# A nanobody against a bacterial GCN5 family acetyltransferase

How does a binder grip a surface where acids, lysines and small nonpolar patches lie side by side? Burying a charge costs it its water, so a partner has to offer the right chemistry at the right distance. That is the problem posed by this site on a bacterial GCN5 family acetyltransferase.

Target sequence: MNNFVISKDKSLLELDTIYSWLQHSYWASKRSKNKIKKSIENSVCYGVYDGDKQIGFARVITDWTVMYWLCDVIIDEKYRGQGIGKKLIEEVIHDDDFKDLFGYLGTKDAHTFYEAFGFVQEQEKVMIRTPDYLRNE

Starting nanobody: DVQLVESGGGVVQPGGSLRLSCVASGYSISFFSMGWYRQAPGKEREKVAHIYRDGETFYADSAKGRFTISRDESKNTVYLQMNSLRPEDTAAYYCRAVNRQREVVYWGQGTLVTVSS

Computed backbone of the complex, before any changes:
């Protein structure tokens, strides 16, 4: 009987834990701790907690009015396969702040997971511009 | 309501030692994970050490091997033993109590540590 808490209270976030997770991600391995801290300050963030240890994270970029972009979704490797990610995404998509907005995300390999929540793969509607310091990589 | 009062700061020479204390009132520290943070002038507050409710500890790289966090539930107090102090350890040190299941965080007012010859 796991009593996980999902919270938008940023004061509960463990920056060192989030940094470690992002350093090992395919999409954010070069993101500095200062950039991570600033991104948290400018986003809606969800932490998932088992007792007082952070075991999950999600970050939402939004204008509060039209759309949001769901970013940096991570569940601690030791806690995967227990439905925690499902509960986290359900918390985001049913949030009163987001439930009526267009939701966007990018994923390399989790398409089937997100499709269960109504996200649809759109091949021709999204364009990417790579910043100069990452170009030629 | 929980109140945290730090003490034990002061001026010490490089290589010296200090023990910081954080006395909690209002609730038992057994309900909290406890931590020490510091903030040097012009710098952001940073975690130094943390002790979870189960006793597991975390230390920042700058503190490993020199600092030890501990708790004494009978005195409702958390300590930071700081050895081999360096000028770069000069900062205000803050005690933090957190219970994530209840979504609460408490901070003390801080105690100053100055390491200089």
């Amino acid at each position: 009987m796991n009593n996980f808490v999902i919270s938008k209270d940023k004061s509960l976030l463990e920056l060192d834990t989030i940094y470690s997770w992002l350093q090992h991600s395919y999409w954010a391995s070069k993101r500095s701790k200062n950039k991570i801290k600033k991104s948290i300050e400018n986003s809606v963030c969800y932490g998932v907690y088992d007792g007082d240890k952070q075991i999950g994270f999600a970050r939402v970029i939004t204008d509060w009015t039209v759309m949001y972009w769901l970013c940096d979704v991570i569940i601690d490797e030791k806690y995967r396969g227990q439905g925690i990610g499902k509960k986290l995404i359900e918390e985001v998509i049913h949030d009163d702040d987001f439930k009526d907005l267009f939701g966007y995300l990018g994923t390399k390999d989790a398409h089937t997971f997100y499709e269960a929540f109504g996200f649809v793969q759109e091949q021709e509607k999204v364009m990417i511009r790579t910043p100069d310091y990452l170009r030629n990589e | 309501d929980v109140q945290l009062v730090e003490s034990g700061g002061g001026v010490v020479q490089p290589g010296g030692s200090l023990r910081l204390s954080c006395v909690a009132s209002g609730y038992s520290i057994s309900f909290f994970s406890m931590g020490w943070y510091r903030q040097a002038p012009g710098k952001e507050r940073e975690k130094v050490a943390h002790i979870y409710r189960d006793g597991e500890t975390f230390y920042a790289d700058s503190a490993k091997g020199r600092f030890t966090i501990s708790r004494d539930e009978s005195k409702n107090t958390v300590y930071l033993q700081m050895n081999s102090l360096r000028p770069e350890d000069t900062a205000a040190y803050y005690c933090r109590a957190v219970n994530r299941q209840r979504e609460v965080v408490y901070w003390g007012q801080g105690t100053l540590v100055t390491v200089s010859s």

Residues are numbered sequentially along each chain, without an antibody numbering scheme. Nothing here is measured in a lab: every structure and outcome is a computed prediction. Each mutant carries one edit to the nanobody and is compared with the baseline, the best design so far.

## The target's charged residues

Binder Arg100, in CDR3, forms a salt bridge with target Glu14, hydrogen bonds to the backbone of Leu12 and Asp52, and rests against Tyr49. Does glutamine in place of Arg100 make the binder stick better? No, predicted binding is far worse, and the mutant cannot be placed with confidence. Glutamine is shorter and neutral, so it probably cannot satisfy this acidic spot.

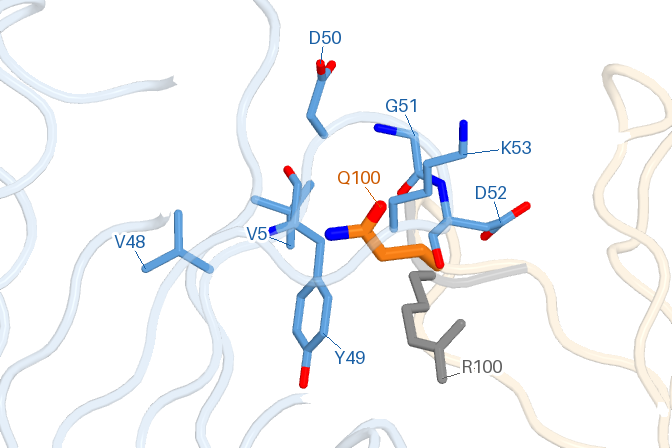
Glutamine (orange) in place of Arg100 (gray), laid onto the baseline pose, with target residues including Tyr49, Gly51 and Asp52 in blue. These views use one predicted model apiece and draw its polar contacts as dashes; the discussion ignores those that don't recur across predictions.

In CDR2, binder Glu56 pairs with target Lys53. Is arginine in place of Glu56 an upgrade or a downgrade? A large predicted downgrade, with no reliable binding mode. Reversing the charge likely turns attraction to the lysine into repulsion.

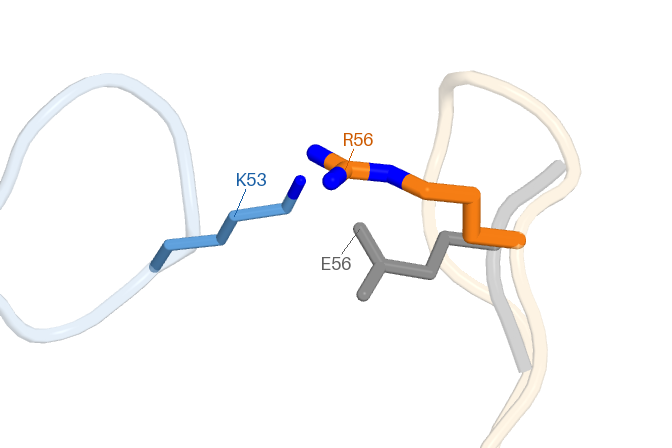
Arginine in place of Glu56, laid onto the baseline pose beside target Lys53.

## CDR3 along Ser11 and Leu12

Binder Arg96 hydrogen bonds to the backbone of target Ser11. True or false: with serine in place of Arg96, predicted binding falls below the baseline. True, and the docking becomes uncertain. Serine can hydrogen bond too, but it is presumably too short to span the gap.

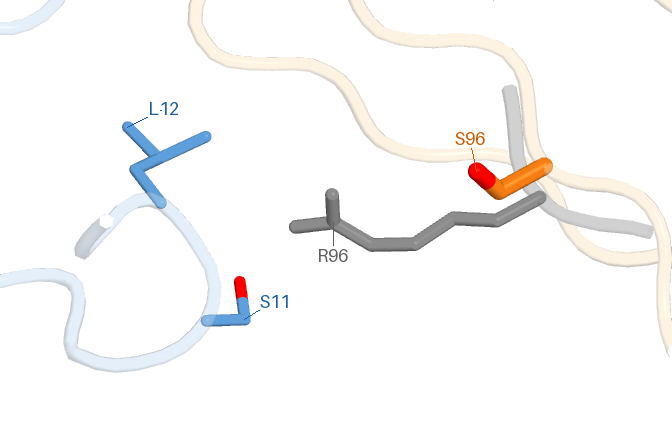
Serine in place of Arg96, with target Ser11 and Leu12.

Binder Val104 only grazes target Leu12. Does phenylalanine in place of Val104 help? No, computed binding is worse, and no dependable pose emerges. So slight a contact does not explain the loss, though the larger ring may disturb the shape of CDR3.

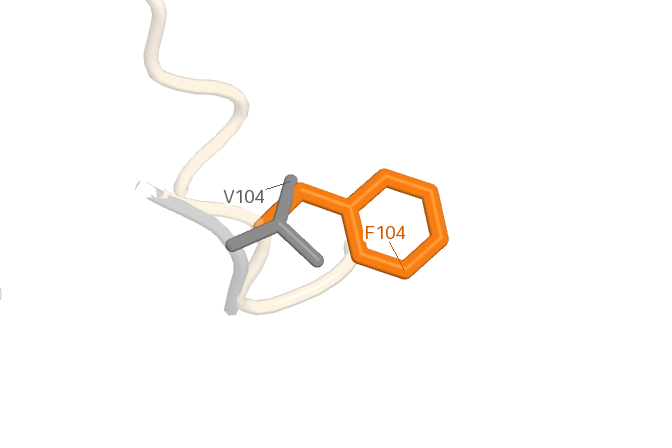
Phenylalanine in place of Val104, with no target residue near enough to be drawn.

## Around target Asp52

Binder Ser33, in CDR1, sits against target Asp52 and hydrogen bonds to it. Is tyrosine in place of Ser33 a step up or down? A long step down in the prediction, leaving the complex poorly defined. The hydroxyl survives, but on a rigid ring that probably does not fit here.

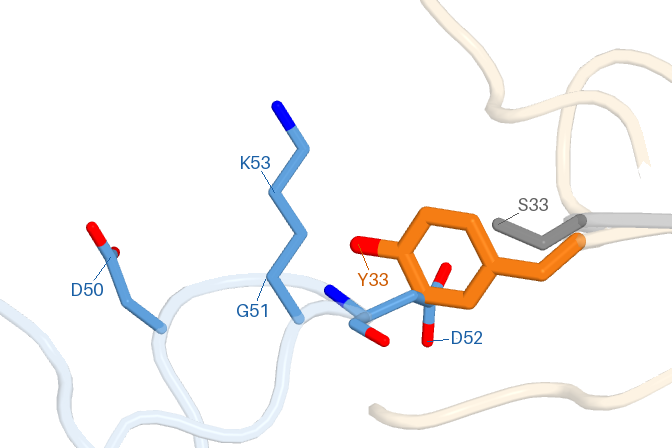
Tyrosine in place of Ser33, laid onto the baseline pose near target Asp50, Gly51, Asp52 and Lys53.

Return to binder Arg100, lodged among target Leu12, Glu14, Tyr49 and Asp52. True or false: lysine in place of Arg100 weakens predicted binding. False; it improves, and this mutant becomes the baseline. Lysine keeps the Glu14 salt bridge and the bonds to the Leu12 and Asp52 backbone, while neighboring binder Gln101 gains a hydrogen bond to the backbone of target Tyr49. The positive charge seems to be what matters, and a compact amine may deliver it more comfortably than arginine's broad tip.

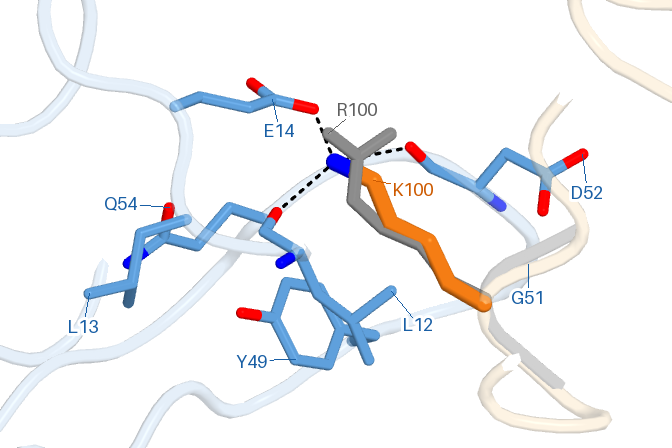
Lysine in place of Arg100, among target Leu12, Glu14, Tyr49 and Asp52.

In this baseline, binder Ser33 simply leans on target Asp52. Does methionine in place of Ser33 make the binder stick better? Yes, modelled binding improves, and the edit is carried forward. Methionine also lies against Asp52, and its flexible chain may fill space that tyrosine's ring cannot. Elsewhere, binder Lys47 gains a salt bridge to target Glu14, while binder Tyr52 loses its hydrogen bond to Glu14 and binder Asp54 its salt bridge to target Lys53.

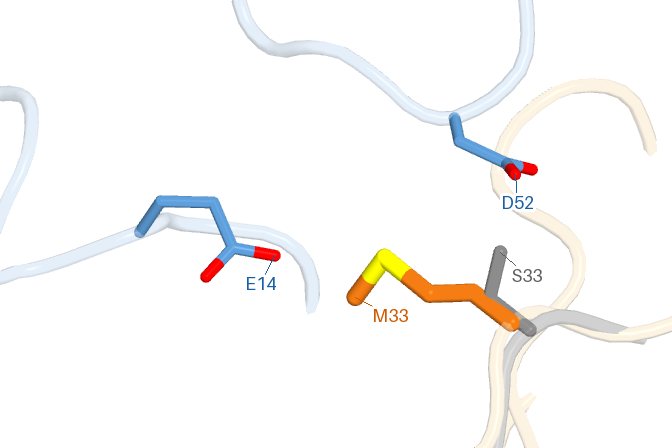
Methionine in place of Ser33, with target Glu14 and Asp52.

## The strand at Val5 and Ser7

Binder Glu103, in CDR3, lies across target Val5, Ser7 and Leu12 and hydrogen bonds to Ser7. Is aspartate in place of Glu103 an upgrade or a downgrade? A steep predicted downgrade. Those contacts vanish, and the shorter acid ends up near target Asp9. Lost reach and repulsion between like charges probably both contribute.

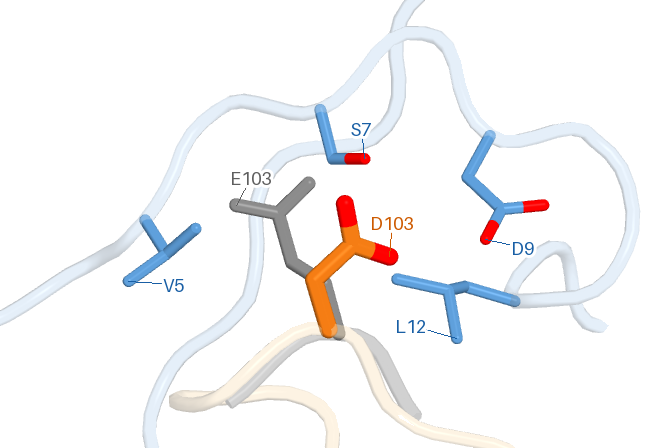
Aspartate in place of Glu103, with target Val5, Ser7, Asp9 and Leu12.

Take the same glutamate, with its Ser7 bond and its packing. True or false: with glutamine in place of Glu103, the binder is expected to hold less well. False; it is predicted to hold about as well, and the baseline keeps glutamate. Glutamine reproduces both the packing and the hydrogen bond, which suggests that this position needs length and a polar tip, with the charge optional.

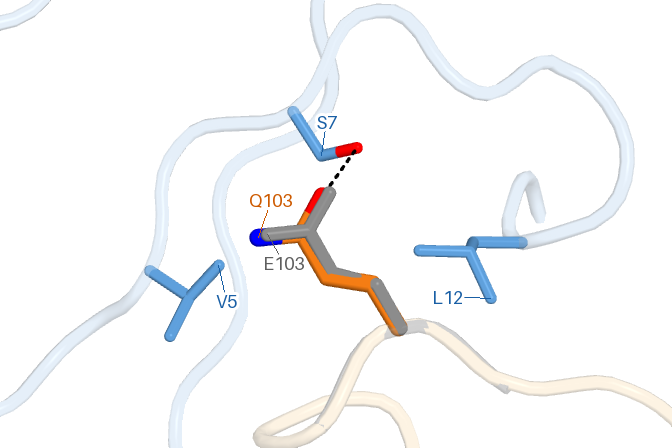
Glutamine in place of Glu103, with target Val5, Ser7 and Leu12.

## CDR2 beside Glu14 and Asp52

Binder His50 just brushes target Glu14. Does tyrosine in place of His50 tighten the grip? No, predicted binding is worse. The tyrosine finds no lasting contact with the target, binder Phe58 comes away from target Asp16, and binder Lys100 stops packing against Glu14. The bigger ring may be nudging its neighbors out of position.

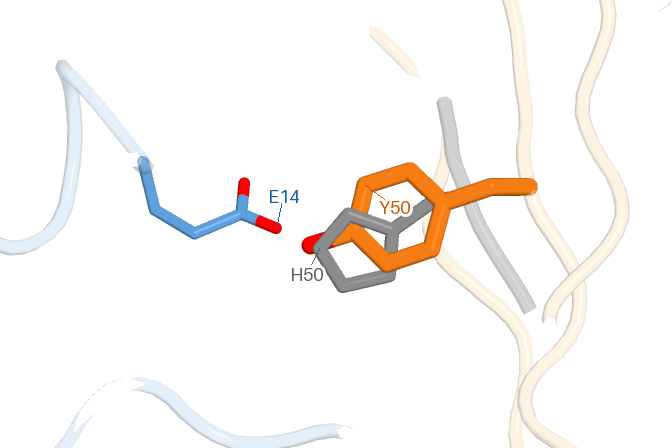
Tyrosine in place of His50, near target Glu14.

Binder Tyr52 rests on target Asp52 and Lys53. Is histidine in place of Tyr52 an upgrade or a downgrade? A predicted upgrade, giving a new baseline. Histidine touches only Asp52; binder Glu56 also loses its salt bridge to target Lys53, and binder Gln101 its bond to the Tyr49 backbone. These losses do not explain a gain, though a smaller ring may sit more easily beside the aspartate. Notice that the Glu56 bridge is dispensable here, which points to the added positive charge as the likelier trouble with arginine at 56.

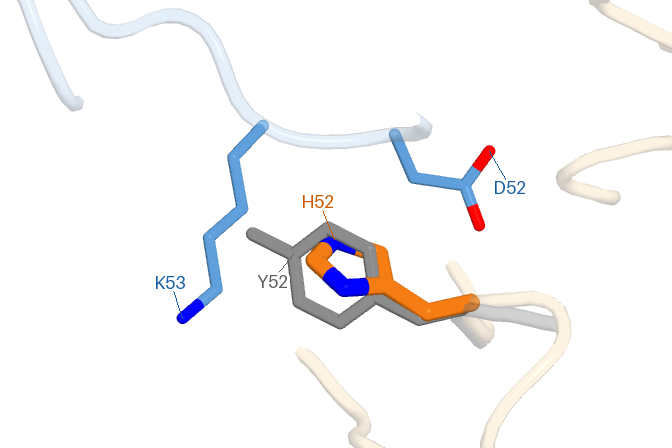
Histidine in place of Tyr52, with target Asp52 and Lys53.

## CDR3 and CDR1 facing Leu12, Glu14 and Asp52

Binder Lys100 now pairs with target Glu14, bonds to the Leu12 backbone and lies against Tyr49 and Asp52. True or false: threonine in place of Lys100 lowers predicted binding. True, and by a wide margin, with no trustworthy pose. Like glutamine, threonine lacks both the charge and the reach that this spot appears to demand.

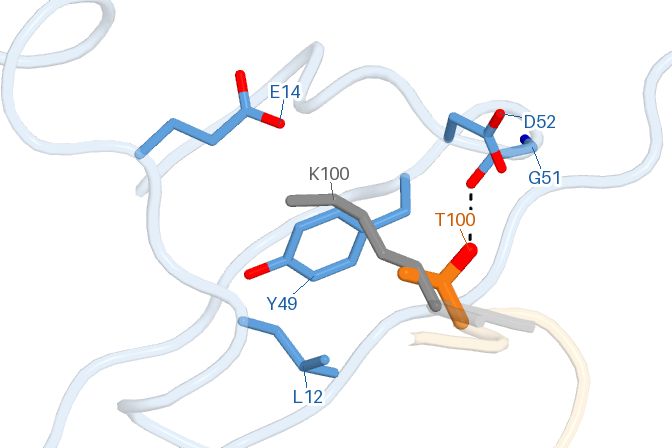
Threonine in place of Lys100, with target Leu12, Glu14, Tyr49 and Asp52.

Binder Met33 is nestled against target Asp52. Does arginine in place of Met33 make the binder stick better? No, computed binding is far worse, and the binder's placement becomes doubtful. An acid nearby does not guarantee a salt bridge. Arginine's tip may be too bulky, as tyrosine's ring seems to be, and it would add positive charge where binder Arg53 and Lys100 already engage Asp52.

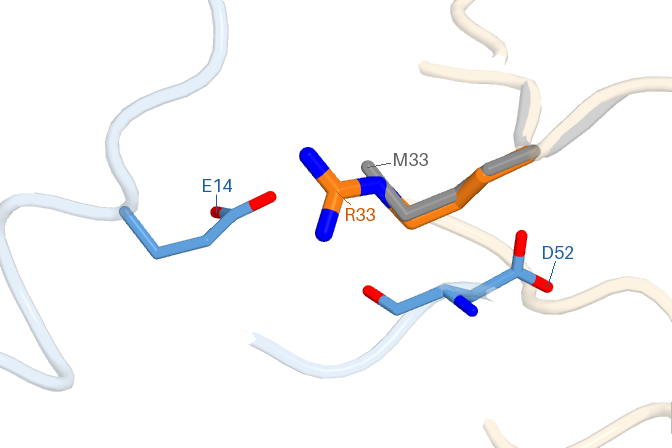
Arginine in place of Met33, laid onto the baseline pose near target Glu14 and Asp52.

Binder Val98, in CDR3, makes only glancing contact with target Leu12. Is alanine in place of Val98 a step up or down? Sharply down, by prediction. Alanine has no persistent contact with the target, but that small change hardly accounts for so large a drop. Valine may instead brace the loop that presents Lys100.

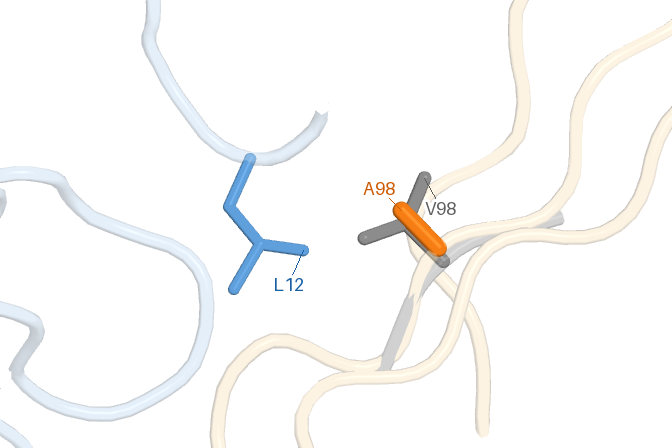
Alanine in place of Val98, near target Leu12.

Consider binder Lys100 again, held by target Glu14 and the Leu12 backbone, now with Met33 and His52 installed. True or false: arginine in place of Lys100 reduces predicted binding. True, so lysine stays. Arginine makes the salt bridge and the backbone bonds, but binder Gln101 loses its packing and hydrogen bond at target Gly51. Lysine is thus preferred in both backgrounds, perhaps because it leaves its neighbor more room.

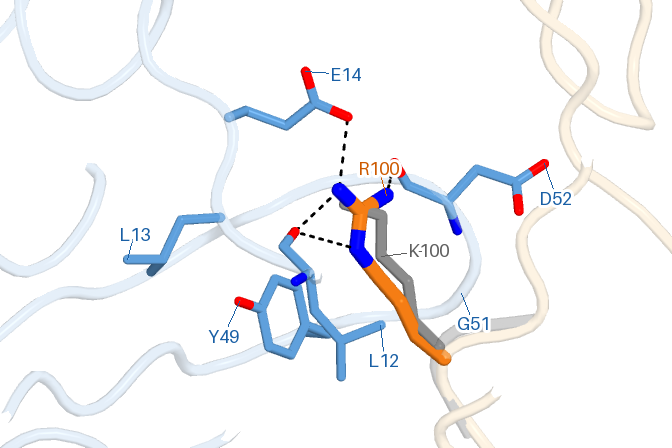
Arginine in place of Lys100, with target Leu12, Glu14, Tyr49, Gly51 and Asp52.

## What this target wants

The best design carries methionine in place of Ser33, histidine in place of Tyr52 and lysine in place of Arg100. Its interface is confidently modelled, and its predicted binding is far better than that of the start.

Final nanobody: DVQLVESGGGVVQPGGSLRLSCVASGYSISFFMMGWYRQAPGKEREKVAHIHRDGETFYADSAKGRFTISRDESKNTVYLQMNSLRPEDTAAYYCRAVNKQREVVYWGQGTLVTVSS

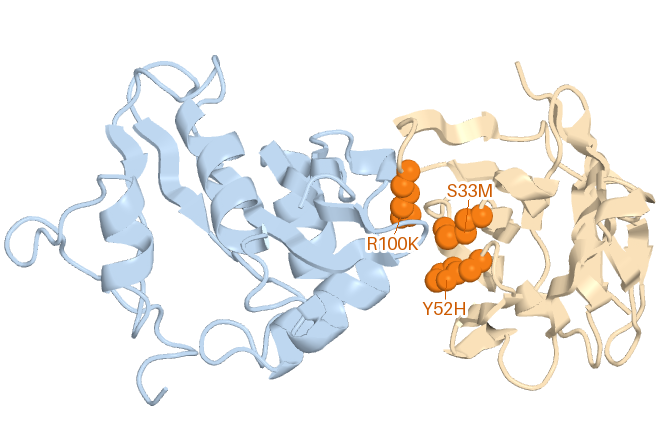
The final complex, with the target pale blue, the binder pale orange and the changed side chains as orange spheres.

The predictions favor a long, positive side chain at binder position 100, ideally lysine, to meet target Glu14 and the Leu12 backbone. Against target Asp52 they favor flexible methionine at 33 and compact histidine at 52, alongside the untested salt bridge from binder Arg53. Position 103 wants glutamate or glutamine to reach target Ser7, and Arg96 is worth keeping for the Ser11 backbone. Binder Gln101 holds target Gly51, while binder Glu44, Lys47 and Phe58 meet target Lys37, Glu14 and Asp16, although none of these positions is varied.

The predictions disfavor neutral, shorter residues at 100, tyrosine or arginine at 33, a positive charge at 56 facing target Lys53, and a short acid at 103 near target Asp9. They also favor leaving binder His50, Val98 and Val104 as they are: these scarcely touch the target, yet larger rings at 50 and 104 and a smaller side chain at 98 all weaken predicted binding.